The starting design was an 80-residue helical minibinder against the bacterial crossover junction endodeoxyribonuclease RuvC.

Target sequence: MLILGIDPGTATTGYGLIQIRKNSVSGGLIADERKIFKVIDYGCLVTSNEYSMGERLKKLYHELSELLEKHKPDVLAIEQIFFFSNAKTVMSVGQAKGIAMLVAAQKNIQIYEYTPLQIKLELTNYGRAKKPEVQKRVKQILGISALKKDKTKKFKDGYHFDDAADALAVAVCHSYKNGGLKKIHPHAKIAKKKTEQSRPKERRKDG

Starting binder: DDSSKADLAALAADLTEQERKVLFKLFSWMLDQFAKEVKKKGGDDESKDDLDEIEEVKEQLVKIFYVFVQIIREDRKEKS

Predicted structure:
Amino acid sequence: MLILGIDPGTATTGYGLIQIRKNSVSGGLIADERKIFKVIDYGCLVTSNEYSMGERLKKLYHELSELLEKHKPDVLAIEQIFFFSNAKTVMSVGQAKGIAMLVAAQKNIQIYEYTPLQIKLELTNYGRAKKPEVQKRVKQILGISALKKDKTKKFKDGYHFDDAADALAVAVCHSYKNGGLKKIHPHAKIAKKKTEQSRPKERRKDG
Amino acid sequence: DDSSKADLAALAADLTEQERKVLFKLFSWMLDQFAKEVKKKGGDDESKDDLDEIEEVKEQLVKIFYVFVQIIREDRKEKS
Repeated sequence: MLILGIDPGTATTGYGLIQIRKNSVSGGLIADERKIFKVIDYGCLVTSNEYSMGERLKKLYHELSELLEKHKPDVLAIEQIFFFSNAKTVMSVGQAKGIAMLVAAQKNIQIYEYTPLQIKLELTNYGRAKKPEVQKRVKQILGISALKKDKTKKFKDGYHFDDAADALAVAVCHSYKNGGLKKIHPHAKIAKKKTEQSRPKERRKDG
Repeated sequence: DDSSKADLAALAADLTEQERKVLFKLFSWMLDQFAKEVKKKGGDDESKDDLDEIEEVKEQLVKIFYVFVQIIREDRKEKS
């Protein structure tokens, strides 16, 4: 199964492409998560702020279309963000999210959405985990530190790598929640039950 | 404005059913996020700033709709 994770962003859209290996199905617990997953590609789709919104979205559309045509993933997994600081952020994220959803639908690729809480829980077993903790777990699970020196993918700044790490986190989350992969936790039993999402008690629900 | 309404209808007619579903889902999601943003400010008086913000949101959503439809149209022309 080939899974494309997307982290939609204002100036960059992170992507991460992983394959689930059939070794996890051969009738035993896999002690090393790095043997479950194969990283196929990751990076960022970057648009210049020198261009109009329409030109930037058109570029993103074509680049995502090419990415999906090249790899033909079985699934597109995207982060569903609920809390924004302002309307401009909602517009920017919504535009990038909309392009990704549109391209996947045009190519008949199944779309799955995951909340930040779901991603954090699946990767760290802690719903209030901070972004650096999630990124650290992604690197551990996938062995990305070994890919750090790929000279064809120069990471000139932390944003390029961080956005890709966030996109890979969504793909890993999908693998455990809907990808048919049984999760192996260092400290946990195999999670078999569908628990109702007992979110930490939030005193203030909007909506 | 009847001419703007006709233009929107013509643009929407060019979309496939699947494309319309995605755009509807996207815009419903965006409107929900804006509704939550307004509700988060609900401790303040409904001011001229709130009404102006709502109008700006509507204008931006229409603009995004046009951009998406135009991208789809141009892509179809390049593939035909």

All structures and binding effects described here came from computation, not experiment.

The binder lay against RuvC with its second and third helices. On helix 2, Leu26 covered target Gly94 and Gly98, and Phe34 met target Ala87, Val90 and Met91. On helix 3, Phe68 reached target Leu57, Gln95, Gly98 and Ile99, while Ile71 sat against target Leu57, Lys58 and Tyr61. Each variant carried binder swaps made on the baseline, the best design up to then.

## Variant 1

The predicted grip of the L26H/I72V/D75N variant neither tightened nor loosened, so the baseline stayed. His26 hydrogen-bonded to the backbone of target Gly94 and Gly98, perhaps offsetting the cost of burying a polar ring. Val72 still touched target Leu102, and Asn75 kept the aspartate's hydrogen bond to target Tyr61.

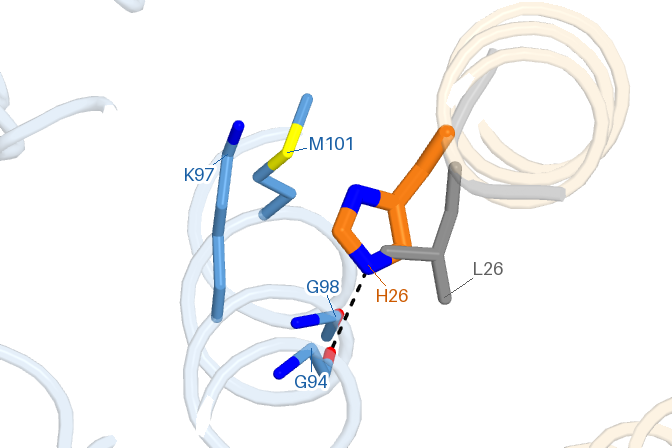
L26H near target Gly94, Lys97, Gly98 and Met101, with the old side chain gray, the new one orange and target residues blue. Throughout, dashed lines are the polar contacts of just the one model drawn; the description keeps to bonds found in a majority of the models.

## Variant 2

K36R/K63F/I72F tended to worsen predicted binding greatly and was dropped. No reliable placement on RuvC emerged. Of the replaced residues, only Ile72 had held a steady contact, with target Leu102, so crowding there was possible but unproven.

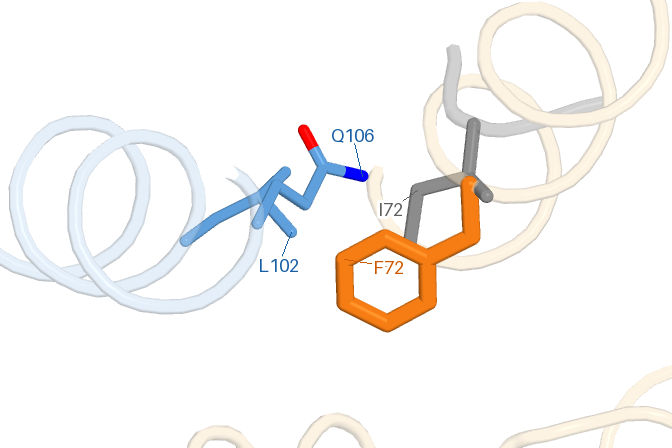
I72F near target Leu102 and Gln106.

## Variant 3

When L26P/E37R/E74A was introduced, modelled binding weakened, and the variant was set aside. Arg37 gained a hydrogen bond to the backbone of target Ser85, but Ala74 gave up the salt bridge to target Lys58. Pro26 lost target Gly94 and, lacking a backbone NH, may have distorted helix 2.

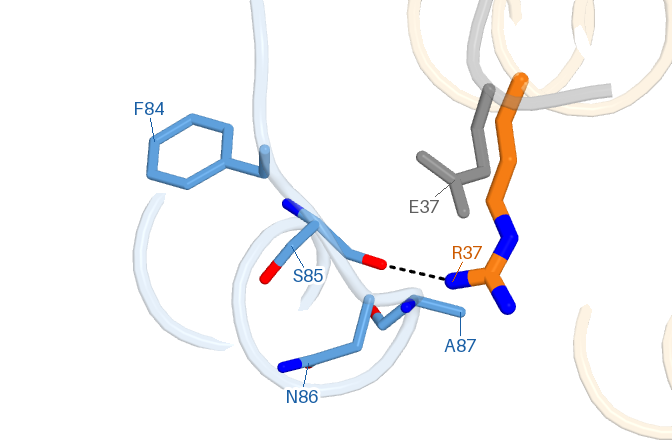
E37R near target Phe84, Ser85, Asn86 and Ala87.

## Variant 4

For the Q60F/I71V/E78H variant, computed binding strength shrank sharply, and the baseline held. Gln60 had touched target Met91, and Ile71 had nestled among target Leu57, Lys58 and Tyr61. Valine might have underfilled that site, but the complex was too uncertain to show a cause.

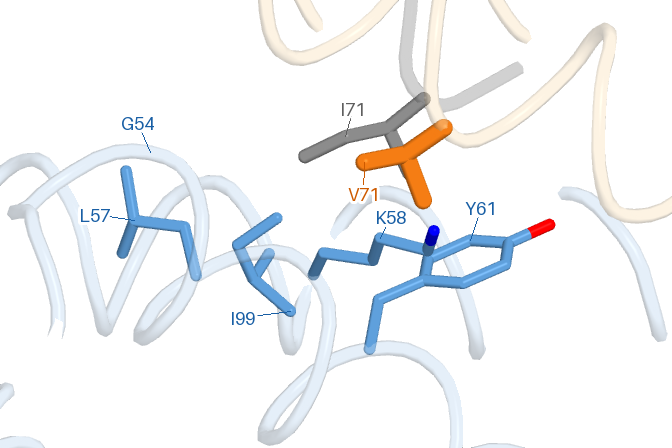
I71V near target Gly54, Leu57, Lys58, Tyr61 and Ile99.

## Variant 5

The F34M/K36H/D75F variant showed reduced predicted binding and was not kept. Met34 held none of the phenylalanine's contacts with target Ala87, Val90 and Met91, suggesting that this patch suited a rigid ring. Phe75 lay against target Tyr61 and His62 without the former hydrogen bond. Position 36 still made no lasting contact.

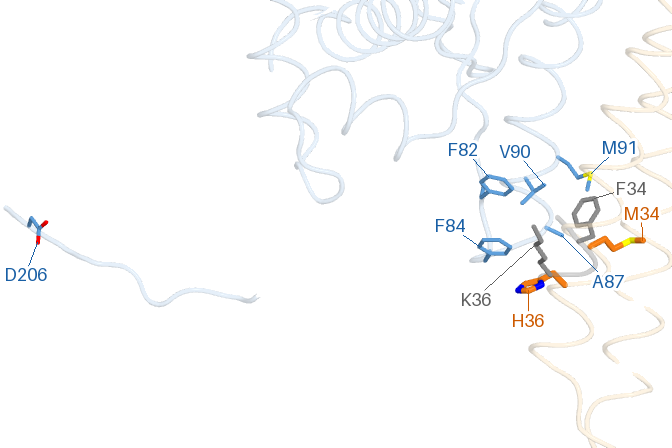
F34M and K36H with target Phe82, Phe84, Ala87, Val90, Met91 and Asp206.

## Variant 6

With F34Y/V57A/I71M in place, modelled binding was weaker than for the baseline, which remained. Tyr34 retained only target Ala87, perhaps because its hydroxyl fitted the nonpolar patch poorly. Met71 kept the isoleucine's partners and added target Ile99, while Ala57, like the valine, only grazed target Met91.

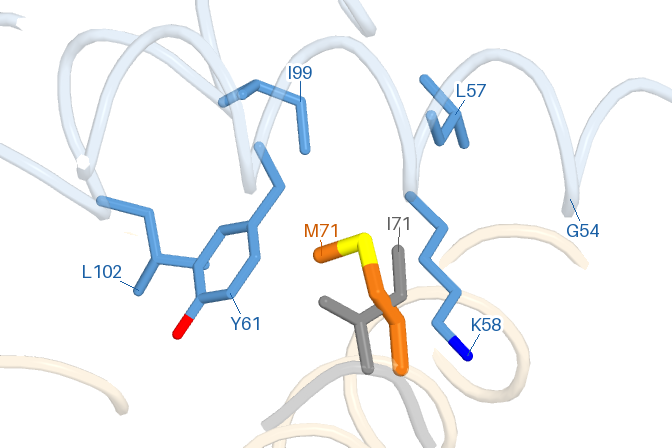
I71M near target Gly54, Leu57, Lys58, Tyr61, Ile99 and Leu102.

## Variant 7

The predicted grip of the Q18K/L26I/E37L variant tightened, making it the new baseline. Lys18 hydrogen-bonded to target Asn108, which the glutamine had only brushed. Ile26 kept both target glycines and added Lys97. Leu37 settled against target Asn86 and Ala87, where glutamate had hardly engaged the loop. Any of the three could have contributed.

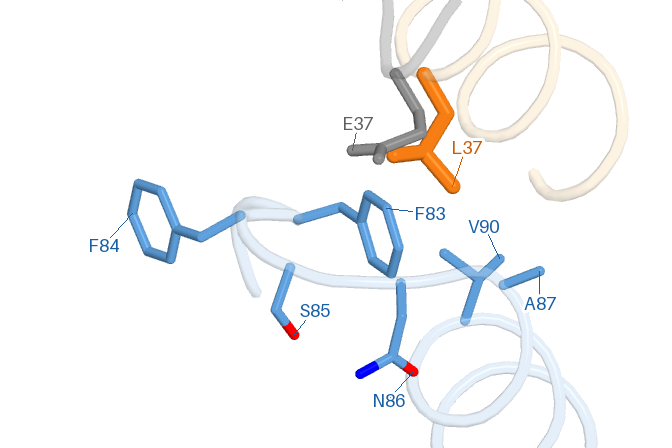
E37L near target Phe83, Phe84, Ser85, Asn86, Ala87 and Val90.

## Variant 8

V38F/I64T/D75H tended to improve computed binding, and all three swaps were carried forward. Thr64 gave up the isoleucine's contacts with target Met53 and Met91 but hydrogen-bonded to target Gln95, plausibly satisfying an amide within the interface. Phe38 came just within reach of target Ala87, and His75 preserved the hydrogen bond to target Tyr61.

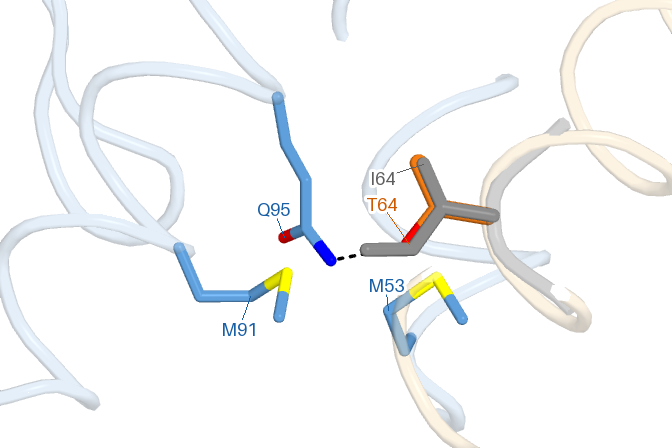
I64T near target Met53, Met91 and Gln95.

## Variant 9

Once K25S/V57G/F68M was introduced, predicted binding weakened, so the baseline stood. Ser25 was too short to keep the lysine's hold on target Met101, and Met68 lost the ring's contact with target Gln95. Gly57, at the interface's edge, may have loosened helix 3.

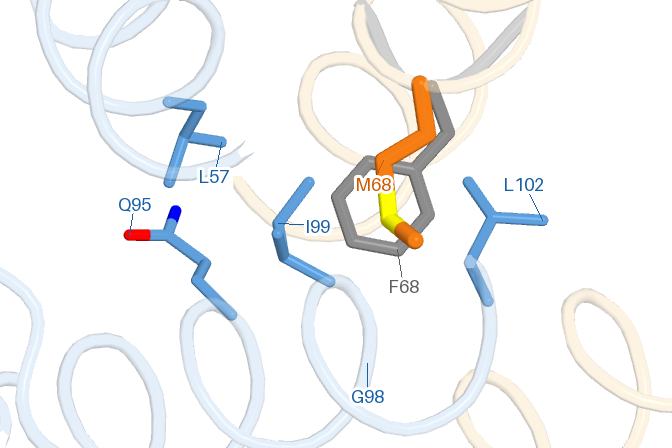
F68M near target Leu57, Gln95, Gly98, Ile99 and Leu102.

## Variant 10

For the K58R/V69I/H75D variant, modelled binding strength persisted at about the same level, and the baseline was retained. Binder positions 58 and 69 stayed clear of RuvC. Asp75 bonded to target Tyr61 as histidine had, hinting that the previous gain owed more to Thr64 or Phe38.

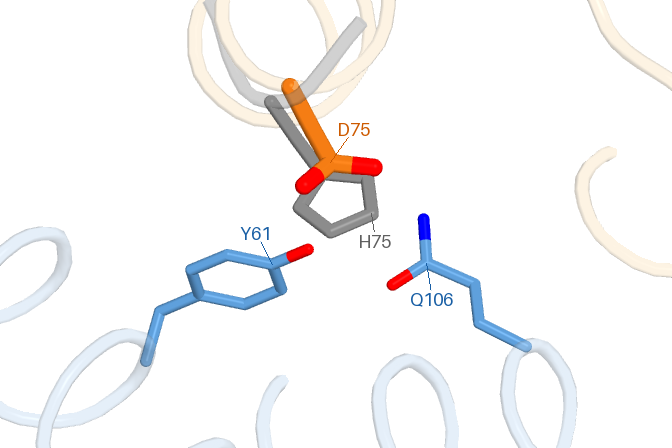
H75D near target Tyr61 and Gln106.

## Variant 11

The I26Q/L61W/I71W variant showed greatly reduced predicted binding and was discarded. Gln26 hydrogen-bonded to the backbone of target Gly94 but lost target Met101. Trp61 added target Gln95 to the leucine's contact with Met91, while Trp71 no longer reached target Leu57. Two bulky indoles may have pushed helix 3 out of place.

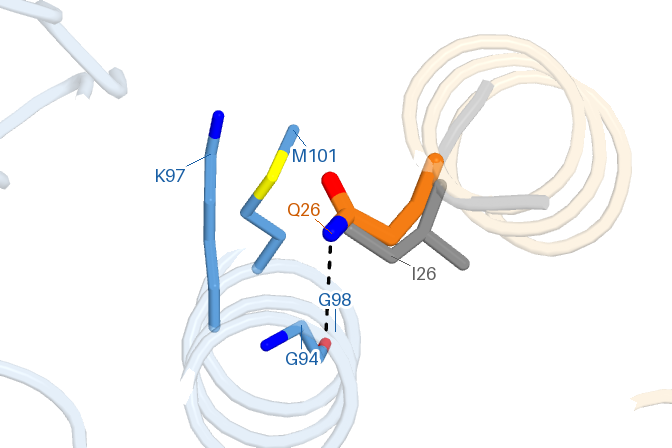
I26Q near target Gly94, Lys97, Gly98 and Met101.

## Variant 12

With V22I/W29Y/E74W in place, computed binding fell below the baseline's, and the swaps were dropped. Tyr29 traded the tryptophan's contacts with target Phe84 and Gly94 for Lys97 and a backbone hydrogen bond to Ile81. Ile22 shifted from target Met101 toward Ala105. Trp74 forfeited the salt bridge to target Lys58.

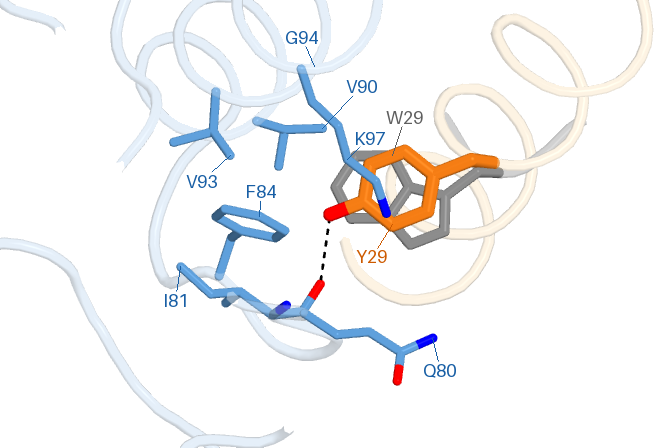
W29Y near target Gln80, Ile81, Phe84, Val90, Val93, Gly94 and Lys97.

## Variant 13

The modelled grip of the L37H/K63W/E74W variant loosened, leaving the baseline unchanged. The more polar His37 only skimmed target Ser85, Asn86 and Ala87, where leucine had sat snugly. Trp63 gained target Met53 and Gly54, and Trp74 leaned on target Lys58 but could not pair with its charge.

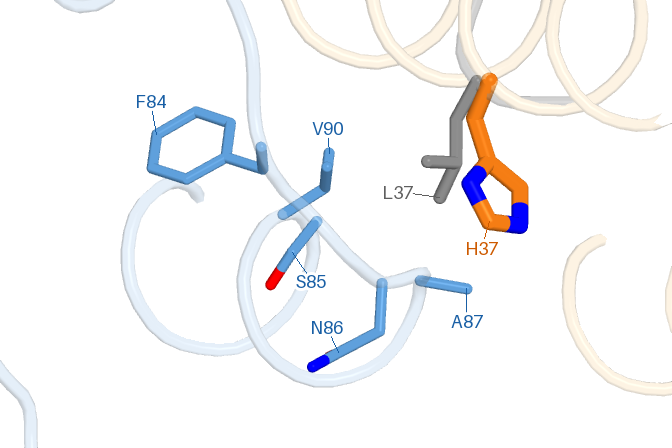
L37H near target Phe84, Ser85, Asn86, Ala87 and Val90.

## Variant 14

F34V/E53K/F68M tended to worsen predicted binding and was not adopted. Met68 kept the phenylalanine's partners this time, and the peripheral Lys53 made no stable contact. The likeliest cost was the small Val34, which left target Ala87 and Met91 and scarcely reached Val90.

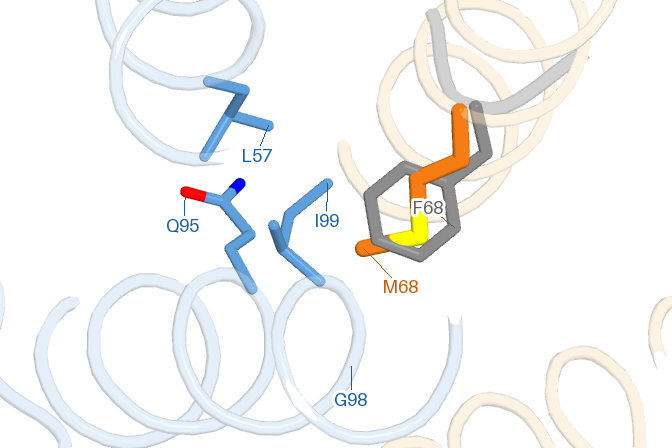
F68M near target Leu57, Gln95, Gly98 and Ile99.

## Variant 15

When Q33F/F34E/V67I was introduced, computed binding weakened severely, and the baseline remained. Glu34, a charge in place of a ring, lost the nonpolar patch altogether. Phe33 moved from target Phe84 to Ala87 while keeping Val90, apparently without compensating. Ile67 lost target Met53, and the unchanged Ile26 shed most of its contacts.

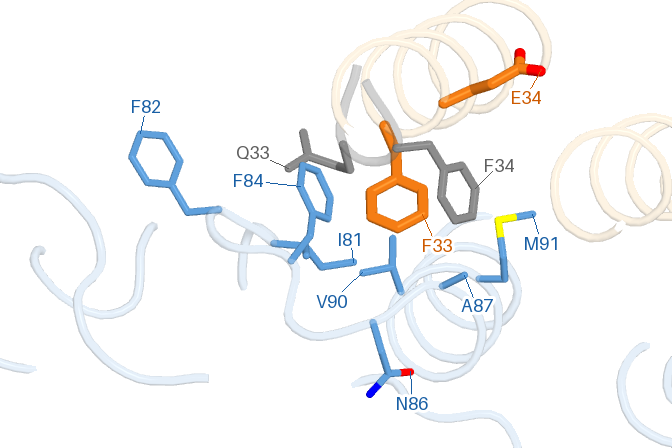
Q33F and F34E with target Ile81, Phe82, Phe84, Asn86, Ala87, Val90 and Met91.

## Variant 16

For the K18Y/L37F/F38L variant, predicted binding strength shrank, so it was passed over. Tyr18 rested on target Ala105 instead of bonding to Asn108, and the neighbouring binder Glu19 lost its hydrogen bond to target Gln106. Phe37 lost target Ser85, and Leu38 lacked even the ring's faint contact with target Ala87.

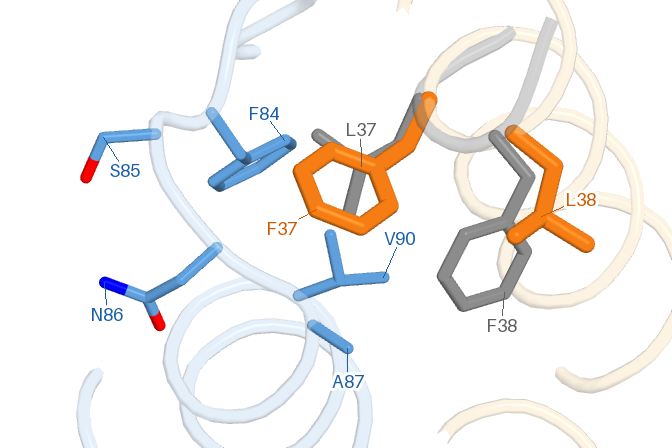
L37F and F38L with target Phe84, Ser85, Asn86, Ala87 and Val90.

## Variant 17

The Q60R/F68L/I72M variant showed reduced modelled binding and was dropped. Arg60 and Met72 kept their predecessors' partners, target Met91 and Leu102. Leu68 held only target Ile99, suggesting that it was too small to span the surface over Gln95 and Gly98.

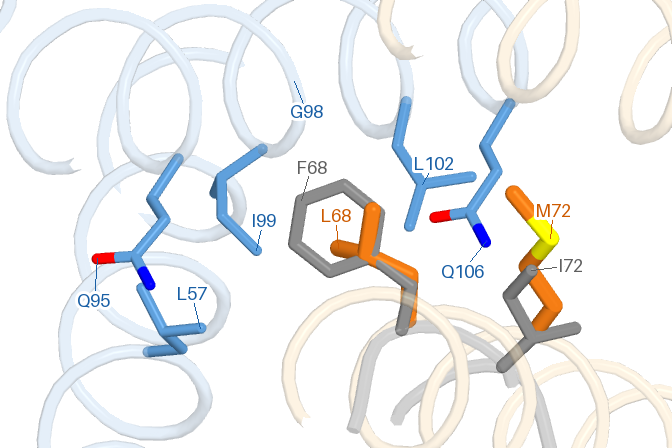
F68L and I72M with target Leu57, Gln95, Gly98, Ile99, Leu102 and Gln106.

## Variant 18

With E19A/V67E/F68Q in place, predicted binding was far weaker than for the baseline, which stayed. Ala19 could not hydrogen-bond to target Gln106, and Glu67 abandoned the valine's seat on target Met53, Gly54 and Leu57. Gln68 bonded to the backbone of target Gln95, but probably paid for burying a polar group among Ile99 and Leu102.

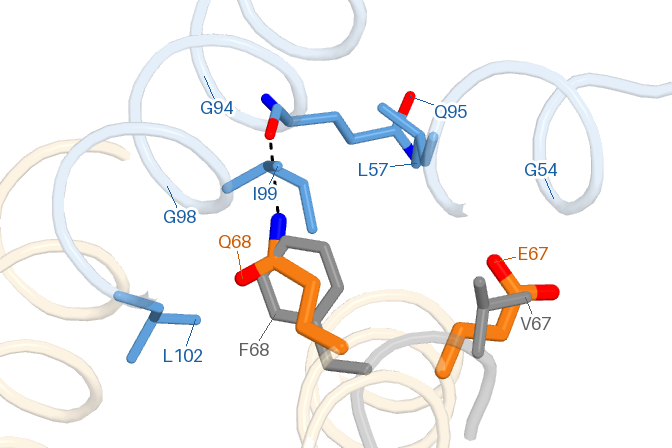
F68Q and V67E with target Gly54, Leu57, Gly94, Gln95, Gly98, Ile99 and Leu102.

## The final design and what RuvC wanted

The best design was variant 8, which carried Q18K/L26I/E37L/V38F/I64T/D75H. It was predicted to bind better than the start, with a confidently modelled interface.

Final binder: DDSSKADLAALAADLTEKERKVLFKIFSWMLDQFAKLFKKKGGDDESKDDLDEIEEVKEQLVKTFYVFVQIIREHRKEKS

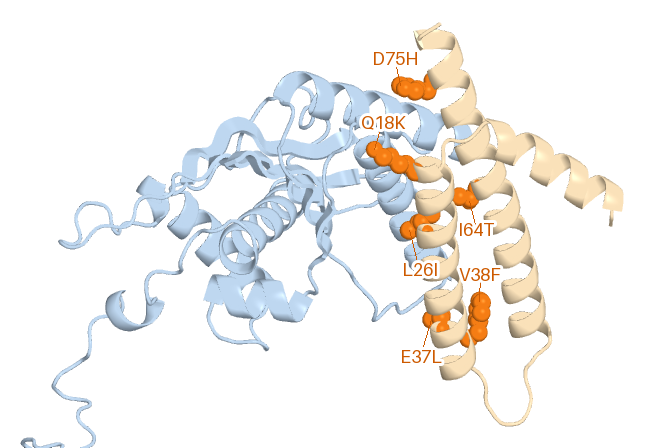
The final complex, with the target pale blue, the binder pale orange and side chains that differ from the start as orange spheres.

Because swaps came in threes, preferences at single positions were inferences. The predictions favored a largely nonpolar centre, with binder Phe34 on target Ala87, Val90 and Met91, and binder Phe68 over target Gln95, Gly98 and Ile99. Every variant that replaced either ring fared worse. Binder Ile26 suited the target's exposed glycines, though histidine was tolerated in place of the original leucine. Binder Trp29 and Leu37 covered the target loop around Phe84 to Asn86, while binder Val67 and Ile71 flanked target Leu57.

The predictions also favored polar side chains with specific partners: binder Lys18 with target Asn108, Glu19 with target Gln106, Thr64 with target Gln95, and Glu74 with target Lys58. At binder position 75, aspartate, asparagine and histidine each supplied a hydrogen bond to target Tyr61. The changes to avoid were acidic residues at binder positions 34 and 67, added bulk at 71 and 72, proline or glycine within the helices, and loss of the Glu74 salt bridge.